Antibody Fv variants against a bacterial plasmid stabilization system protein

The starting design was an antibody Fv modelled with its three VH loops against a largely helical face of a bacterial plasmid stabilization system protein. All structures were predicted, and every effect on binding was a computational judgement of the interface rather than a measurement. Residues are numbered sequentially along each chain.

Target sequence: MIRWLPKAQENLAAELTRIAADDEAAAKRIALVVKSHTEQLEQFPESGRPGRIHGTRELVISGLPYILPYRIRGKNVEILRFFHTSQKPPSRW

Starting design: VH: EVQLVESGGGLVQPGGSLRLSCAASGFTFVIYRMNWVRQAPGKGLEWVSWIFDLFGQIYYADSVKGRFTISRDNAKNSLSLQMNSLRDEDTAVYYCARSDFVGGQHSIAVWGQGTTVTVSS VL: DIQMTQSPSSVSASVGDRVTITCRASQGISNYLAWYQQKPGKAPKFLIYAASNLHSGVPSRFSGSGSGTDFTLTISSLQPEDFATYYCLQLYSLPYTFGGGTKVEIK

Co-folded model of the target and the binder:
């Protein structure tokens, strides 16, 4: 099960809102691509690369400048953040 | 040009069922949290349910849990509310509403005109 | 559940009057409060978000203030189109809850 933690939800909502102000079609494409990648991640939780923070992994969104840091907690995949690739990740989730 | 148009209201007996629909246009439907809010005749507003499909989140007011089911079809830009086991107290105008992410919050911002549900013997 | 208590339940006022409507939360809700205007037979209209920010297109005679438990909506100079019922909504925790409404009537 994919679970977006509160900060990850805020990250994505803010980015999509910003993009939609100028380009609604781009915001829709990004939303659907992100959703598709997280659904694939539910089937293959270890498909992301090892994360920069111990105990985490990172899903790189193909064709877009975004990364999803995540962790595996039992049957859940917890999405910790949503970052543009130019952003500095936090030292702790 | 943003529009929300509710339909499917009507008269139904207690214990009956009804399905409300909301057609959305003029915005990128998939990125928004969508709500149902109702108002009984001569009464105040009551939040009923919201769905945020992007994050797989659905919540209900206690008064409707187990009886109502919210759903959305992002391909058709439509929001639905399946209402089962209807009671007299479910009589209301039902509004479809879009939440906007403003000031770091999801506020209920855009409203449809409403559709009337009457539950009466 | 967080209870939202609006007062007064109604107010009679004249065009040009300053009108103040209050909303009190049963627990702290930070600034997670919105205000709505509703005219008979119409859907609510979004006025204010995050306690104090005017929604686009809302006249500057409307203002909101407060944080925590006590919130106010002020109409600095009442206009004919402002006669309506006003609702607050807390967005801090589920279930989201509206105040009981304040009807602003012609004196």
């Amino acid at each position: 099960m994919i679970r977006w933690l509160p900060k990850a939800q805020e990250n994505l909502a803010a980015e999509l809102t910003r993009i939609a102000a100028d380009d609604e079609a781009a915001a829709k494409r990004i939303a659907l691509v992100v959703k598709s990648h997280t659904e694939q991640l539910e089937q293959f939780p270890e498909s992301g690369r090892p994360g920069r923070i111990h105990g985490t992994r990172e899903l790189v969104i193909s064709g877009l400048p975004y990364i999803l840091p995540y962790r595996i907690r039992g049957k859940n995949v917890e999405i910790l953040r949503f970052f543009h690739t130019s952003q500095k990740p936090p030292s702790r989730w | 040009e943003v529009q929300l148009v509710e339909s499917g209201g009507g008269l139904v007996q207690p214990g009956g069922s009804l399905r409300l629909s909301c057609a959305a246009s003029g915005f990128t439907f998939v990125i928004y949290r969508m709500n149902w809010v109702r108002q009984a005749p001569g009464k105040g507003l009551e939040w009923v349910s919201w769905i945020f499909d992007l994050f797989g989140q659905i919540y209900y007011a206690d008064s409707v849990k187990g009886r109502f089911t919210i759903s959305r079809d992002n391909a058709k830009n439509s929001l639905s509310l399946q209402m089962n086991s209807l009671r007299d107290e479910d009589t209301a105008v039902y509004y479809c509403a879009r939440s906007d992410f403003v000031g770091g919050q999801h506020s209920i911002a855009v409203w449809g005109q409403g559709t009337t549900v009457t539950v009466s013997s | 559940d967080i209870q939202m208590t609006q007062s007064p339940s109604s107010v009679s006022a004249s065009v040009g009057d300053r009108v103040t409507i209050t909303c009190r939360a049963s627990q702290g809700i930070s600034n997670y409060l919105a205000w709505y205007q509703q005219k008979p037979g119409k859907a609510p209209k979004f006025l204010i978000y995050a306690a104090s920010n005017l929604h686009s297109g809302v006249p500057s005679r409307f203002s909101g203030s407060g944080s925590g438990t006590d919130f106010t909506l002020t109409i600095s100079s009442l206009q004919p189109e402002d006669f309506a019922t006003y609702y607050c909504l807390q967005l801090y925790s589920l279930p989201y809850t509206f105040g009981g409404g304040t009807k602003v009537e012609i004196k």

In CDR-H1, VH Thr28 hydrogen-bonded to target Glu24 and, with VH Val30, rested against target Lys28, while VH Ile31 met target Leu16. In CDR-H2, VH Asp53 formed a salt bridge and a backbone hydrogen bond with target Lys35, VH Leu54 lay against target Leu12 and Ala31, and VH Phe55 covered target Trp4, Gln9 and Leu12. In CDR-H3, VH Phe101 sat on target Ala13 and Ala14. Each design was compared with the best one so far, termed the parent sequence.

Mutating VH threonine 28 to lysine was predicted to strongly disfavor complex formation. Threonine had hydrogen-bonded to target Glu24, whereas the variant could not be placed reliably. Although lysine might pair with a glutamate, its length and its charge beside target Lys28 may have outweighed that. The mutation was dropped.

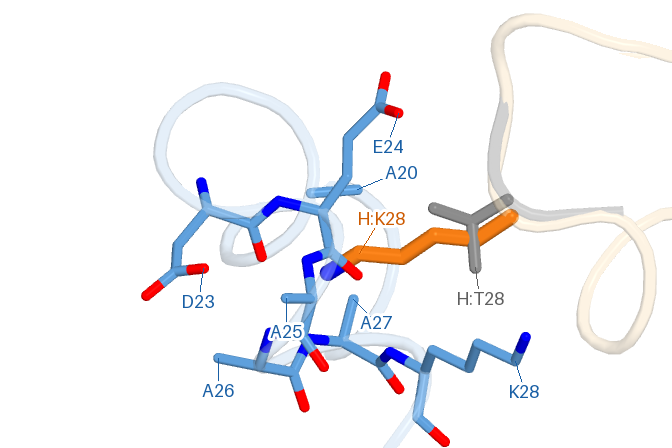
VH threonine 28 (gray) to lysine (orange), overlaid on the parent pose, with target residues including Glu24 and Lys28 in blue. The close-ups each come from a single predicted structure, whose polar contacts are dashed; the description keeps to bonds found in a majority of the models.

In this model, VH phenylalanine 101 to tyrosine appeared to leave binding no better or worse. Tyrosine preserved the contacts with target Ala13 and Ala14 and also reached target Glu10, suggesting that either ring could cover these small side chains. Phenylalanine was retained.

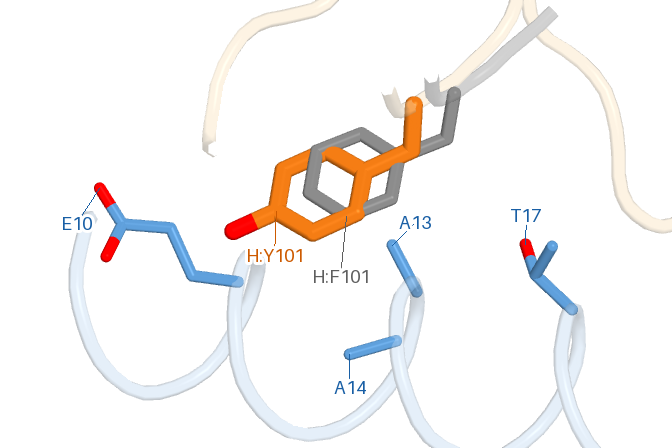
VH phenylalanine 101 to tyrosine, with target Glu10, Ala13, Ala14 and Thr17.

For predicted binding, VH valine 30 to tryptophan was detrimental. Valine had rested against target Lys28, but no dependable binding arrangement emerged with tryptophan. The indole was perhaps too bulky to lie beside this helix, and valine stayed.

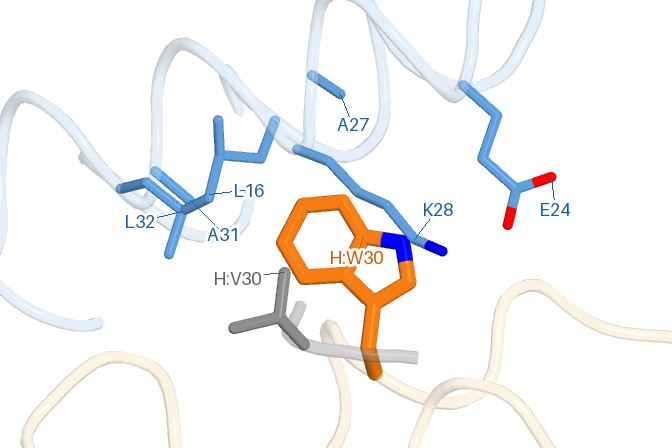
VH valine 30 to tryptophan, near target Lys28, Ala31 and Leu32.

With VH glutamine 57 changed to asparagine, the design was expected to fall far short of the parent sequence. Glutamine had only grazed target Gln9, yet shortening it by one methylene left the placement of the Fv uncertain. So slight a contact did not explain so large a loss. Glutamine was kept.

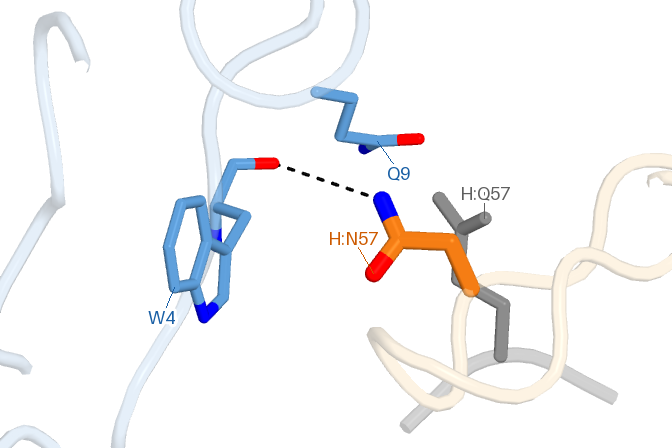
VH glutamine 57 to asparagine, with target Trp4 and Gln9.

VH phenylalanine 55 to serine seemed to hurt modelled binding. The ring had spanned target Trp4, Gln9 and Leu12, and without it no convincing complex was obtained. A small polar side chain probably could not cover this largely hydrophobic patch, and the design was set aside.

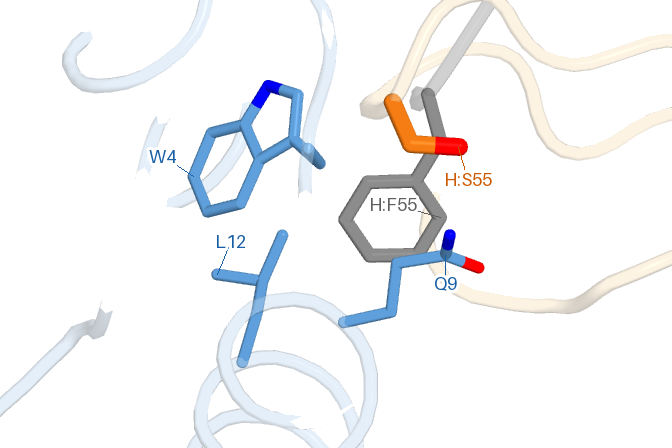
VH phenylalanine 55 to serine, with target Trp4, Gln9 and Leu12.

By the prediction, VH threonine 28 to arginine likely disfavored complex formation, and by a wide margin. The defined contacts with target Glu24 and Lys28 gave way to an unreliable model. Together with the lysine result, this suggested that long, positive side chains fitted poorly here. The parent sequence stood.

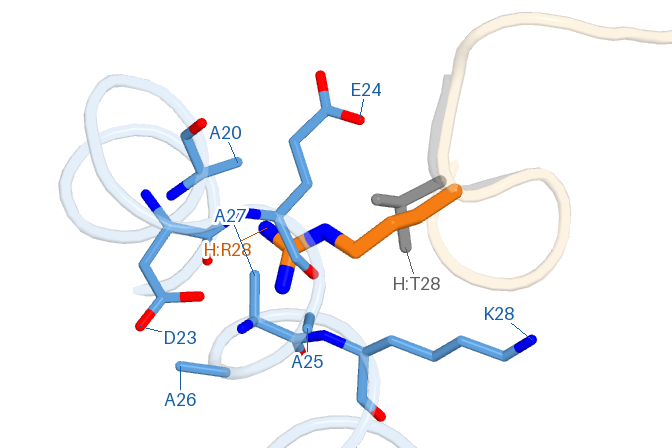
VH threonine 28 to arginine, overlaid on the parent pose near target Glu24 and Lys28.

Changing VH phenylalanine 55 to methionine left the Fv about as good a binder in the model. Methionine held the contacts with target Trp4 and Gln9, though not with Leu12. Set beside serine, it implied that nonpolar bulk mattered more than aromaticity. Phenylalanine remained in place.

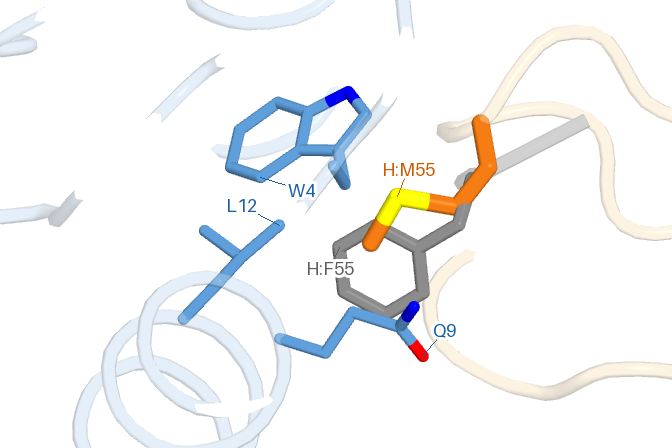
VH phenylalanine 55 to methionine, with target Trp4, Gln9 and Leu12.

As far as computed binding went, VH phenylalanine 101 to valine was harmful. Phenylalanine and tyrosine had both covered target Ala13 and Ala14, whereas the valine design had no well-defined position on the target. Its short, branched side chain may have lacked the reach, and it was not adopted.

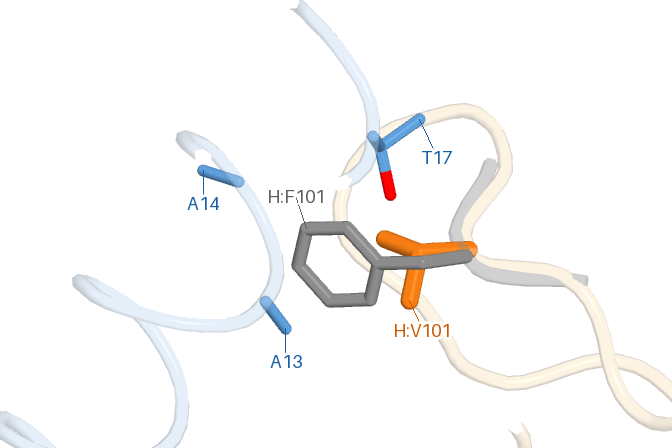
VH phenylalanine 101 to valine, overlaid on the parent pose with target Ala13, Ala14 and Thr17.

With VH phenylalanine 27 mutated to glutamate, the design was predicted to bind far better than the parent sequence. Phenylalanine had scarcely met target Glu24, while glutamate settled against it. VH Val30 gained a contact with target Leu32 and VH Ile31 one with target Ala27, although VH Asp53 lost its salt bridge to target Lys35. Since two glutamates would not attract each other, the benefit may have come from a reseating of CDR-H1 or from the nearby positive charge of target Lys28. This design became the parent sequence.

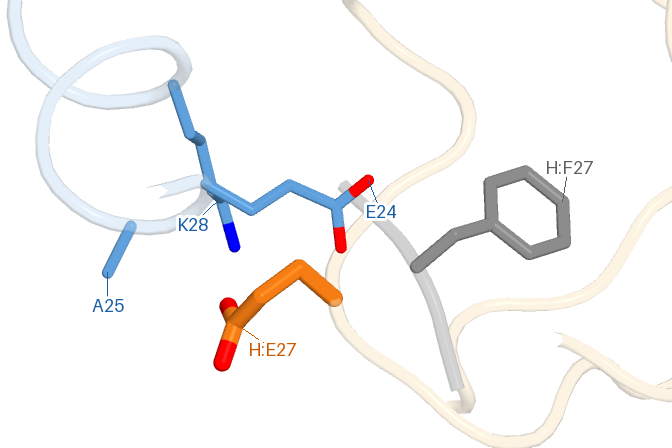
VH phenylalanine 27 to glutamate, with target Glu24, Ala25 and Lys28.

VH phenylalanine 55 to histidine was computed to weigh heavily against complex formation. Where phenylalanine had lain on target Trp4, Gln9 and Leu12, histidine yielded no trustworthy arrangement. A polar ring thus seemed a poor substitute, consistent with the preference for nonpolar bulk inferred from serine and methionine. It was discarded.

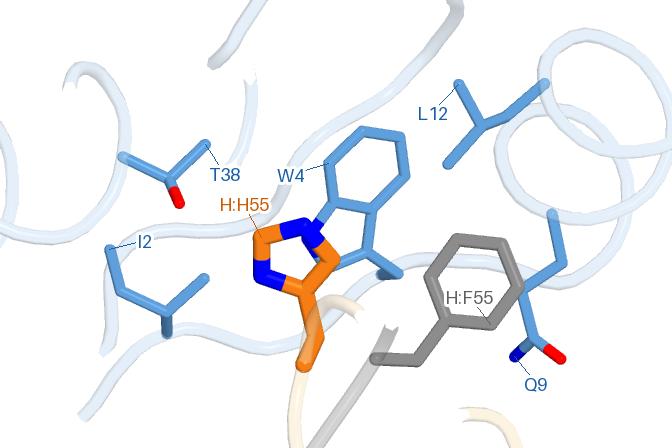
VH phenylalanine 55 to histidine, near target Trp4, Gln9 and Leu12.

In this model, VH threonine 28 to alanine appeared to make the Fv a better binder. With VH Glu27 present, threonine no longer contacted the target steadily, so its original hydrogen bonds were not at stake. Alanine lay against target Glu24, VH Phe101 gained target Glu10, and VH Val30 lost target Leu32. A small side chain plausibly let the loop sit close to the helix, in keeping with the lysine and arginine results. The mutation was carried forward.

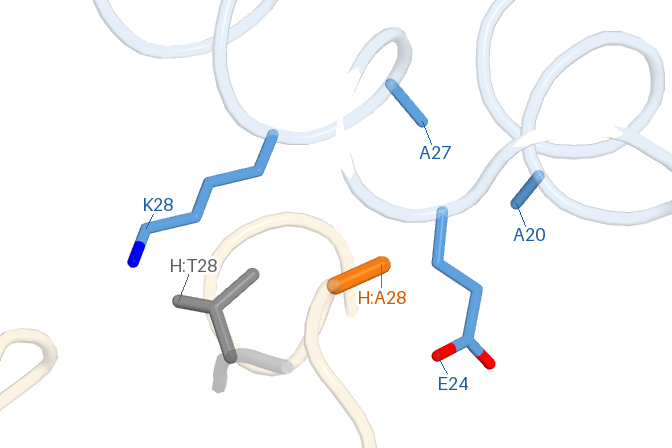
VH threonine 28 to alanine, with the earlier Fv overlaid on the new pose near target Glu24, Ala27 and Lys28.

In terms of predicted binding, VH valine 30 to isoleucine was neutral. Both residues leaned on target Lys28, so the site apparently tolerated one extra carbon, though not the bulk of tryptophan. Valine was retained.

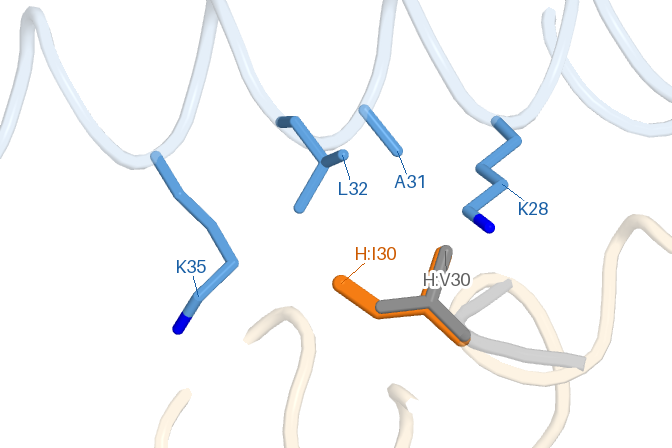
VH valine 30 to isoleucine, with target Lys28, Ala31, Leu32 and Lys35.

Once VH histidine 106 was changed to phenylalanine, the design was expected to outbind the parent sequence. Histidine had only brushed target Ala13, whereas phenylalanine packed against it, although VH Leu54 lost a contact with target Leu16. The nonpolar ring probably suited the alanine methyl group better, extending the cover given by VH Phe101. This mutation joined the parent sequence.

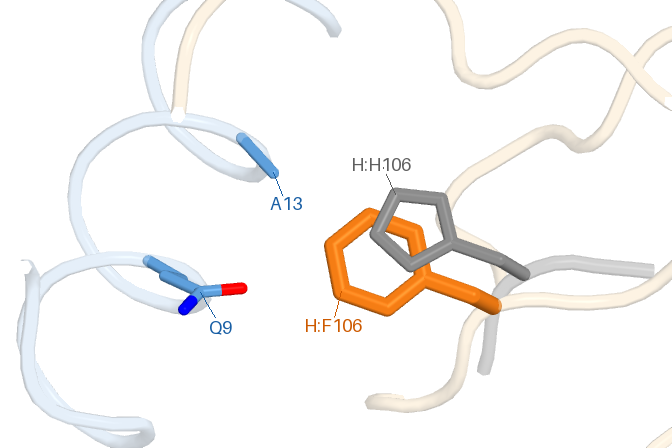
VH histidine 106 to phenylalanine, with target Gln9 and Ala13.

VH tyrosine 32 to leucine seemed to weaken predicted binding. Tyrosine had made marginal contact with target Ala20; leucine instead met target Ala13 and Leu16, and the Fv shifted. VH Arg33 gained a hydrogen bond to target Gln9, and VH Phe52 reached target Trp4 and Gln9. However, VH Glu27 lost its backbone hydrogen bond to target Glu24 and its contact with target Ala25, and VH Ala28 parted from target Glu24. The new contacts apparently did not repay these losses, and tyrosine stayed.

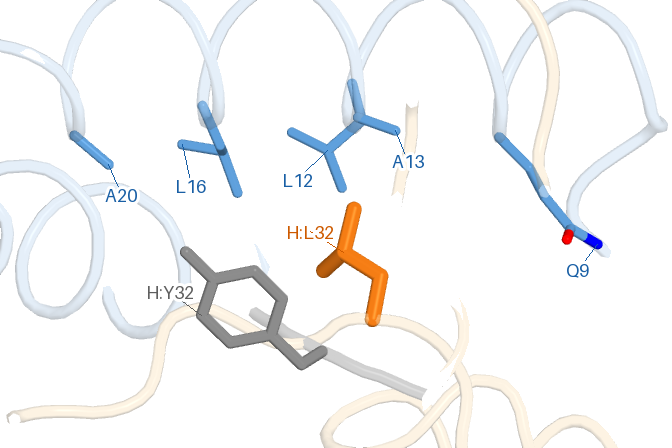
VH tyrosine 32 to leucine, near target Ala13, Leu16 and Ala20.

VH leucine 54 to isoleucine likely left modelled complex formation unaffected. Leucine's packing against target Leu12 and Ala31 became light contact with target Trp4, Leu12, Leu16, Ala31 and Lys35. Similar size and hydrophobicity may have sufficed despite the different branching. The parent sequence was unchanged.

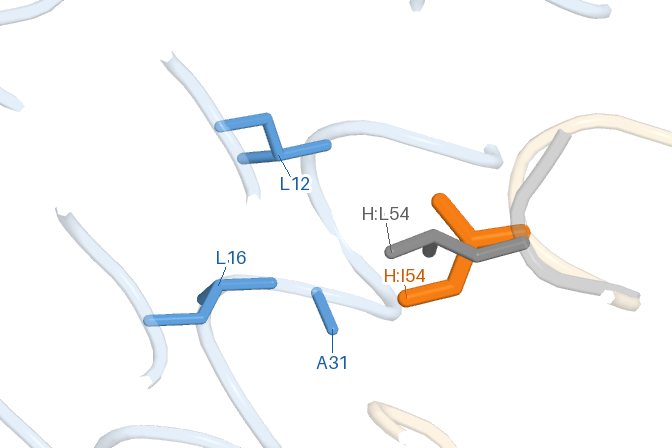
VH leucine 54 to isoleucine, with target Leu12, Leu16 and Ala31.

The best design overall combined three VH mutations, phenylalanine 27 to glutamate, threonine 28 to alanine and histidine 106 to phenylalanine, with VL unaltered. Its interface was modelled with confidence, and it was predicted to bind far better than the starting design.

Final design: VH: EVQLVESGGGLVQPGGSLRLSCAASGEAFVIYRMNWVRQAPGKGLEWVSWIFDLFGQIYYADSVKGRFTISRDNAKNSLSLQMNSLRDEDTAVYYCARSDFVGGQFSIAVWGQGTTVTVSS VL: DIQMTQSPSSVSASVGDRVTITCRASQGISNYLAWYQQKPGKAPKFLIYAASNLHSGVPSRFSGSGSGTDFTLTISSLQPEDFATYYCLQLYSLPYTFGGGTKVEIK

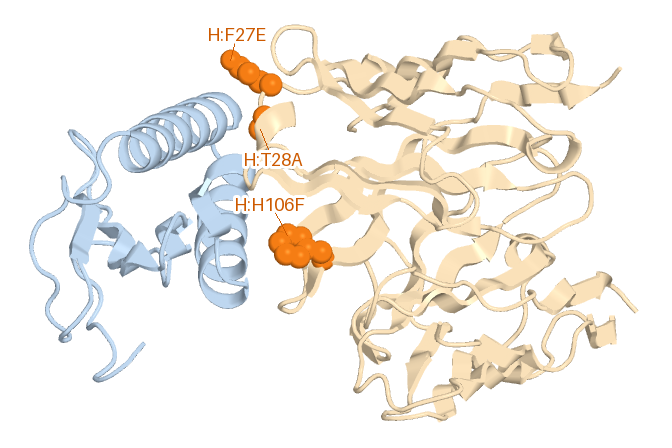
The final complex, with the target in pale blue, the Fv in pale orange and the side chains that differ from the start as orange spheres.

Taken together, the predictions favored an interface carried by VH. In CDR-H1, they preferred glutamate at 27, with a backbone hydrogen bond to target Glu24 and contact with target Ala25, followed by a small alanine at 28. A compact aliphatic residue at VH 30 suited target Lys28, while VH Ile31, never varied, covered target Leu16 and Ala27. In CDR-H2, beside the backbone hydrogen bond from VH Asp53 to target Lys35, they accepted leucine or isoleucine at 54 and favored a large nonpolar residue at 55 over target Trp4 and Gln9. In CDR-H3, they favored an aromatic ring at 101 and phenylalanine at 106 around target Ala13. Within VH, they argued against long positive side chains at 28, tryptophan at 30, serine or histidine at 55 and valine at 101, and also against leucine at 32 and asparagine at 57, where the original residues had seemed only lightly engaged.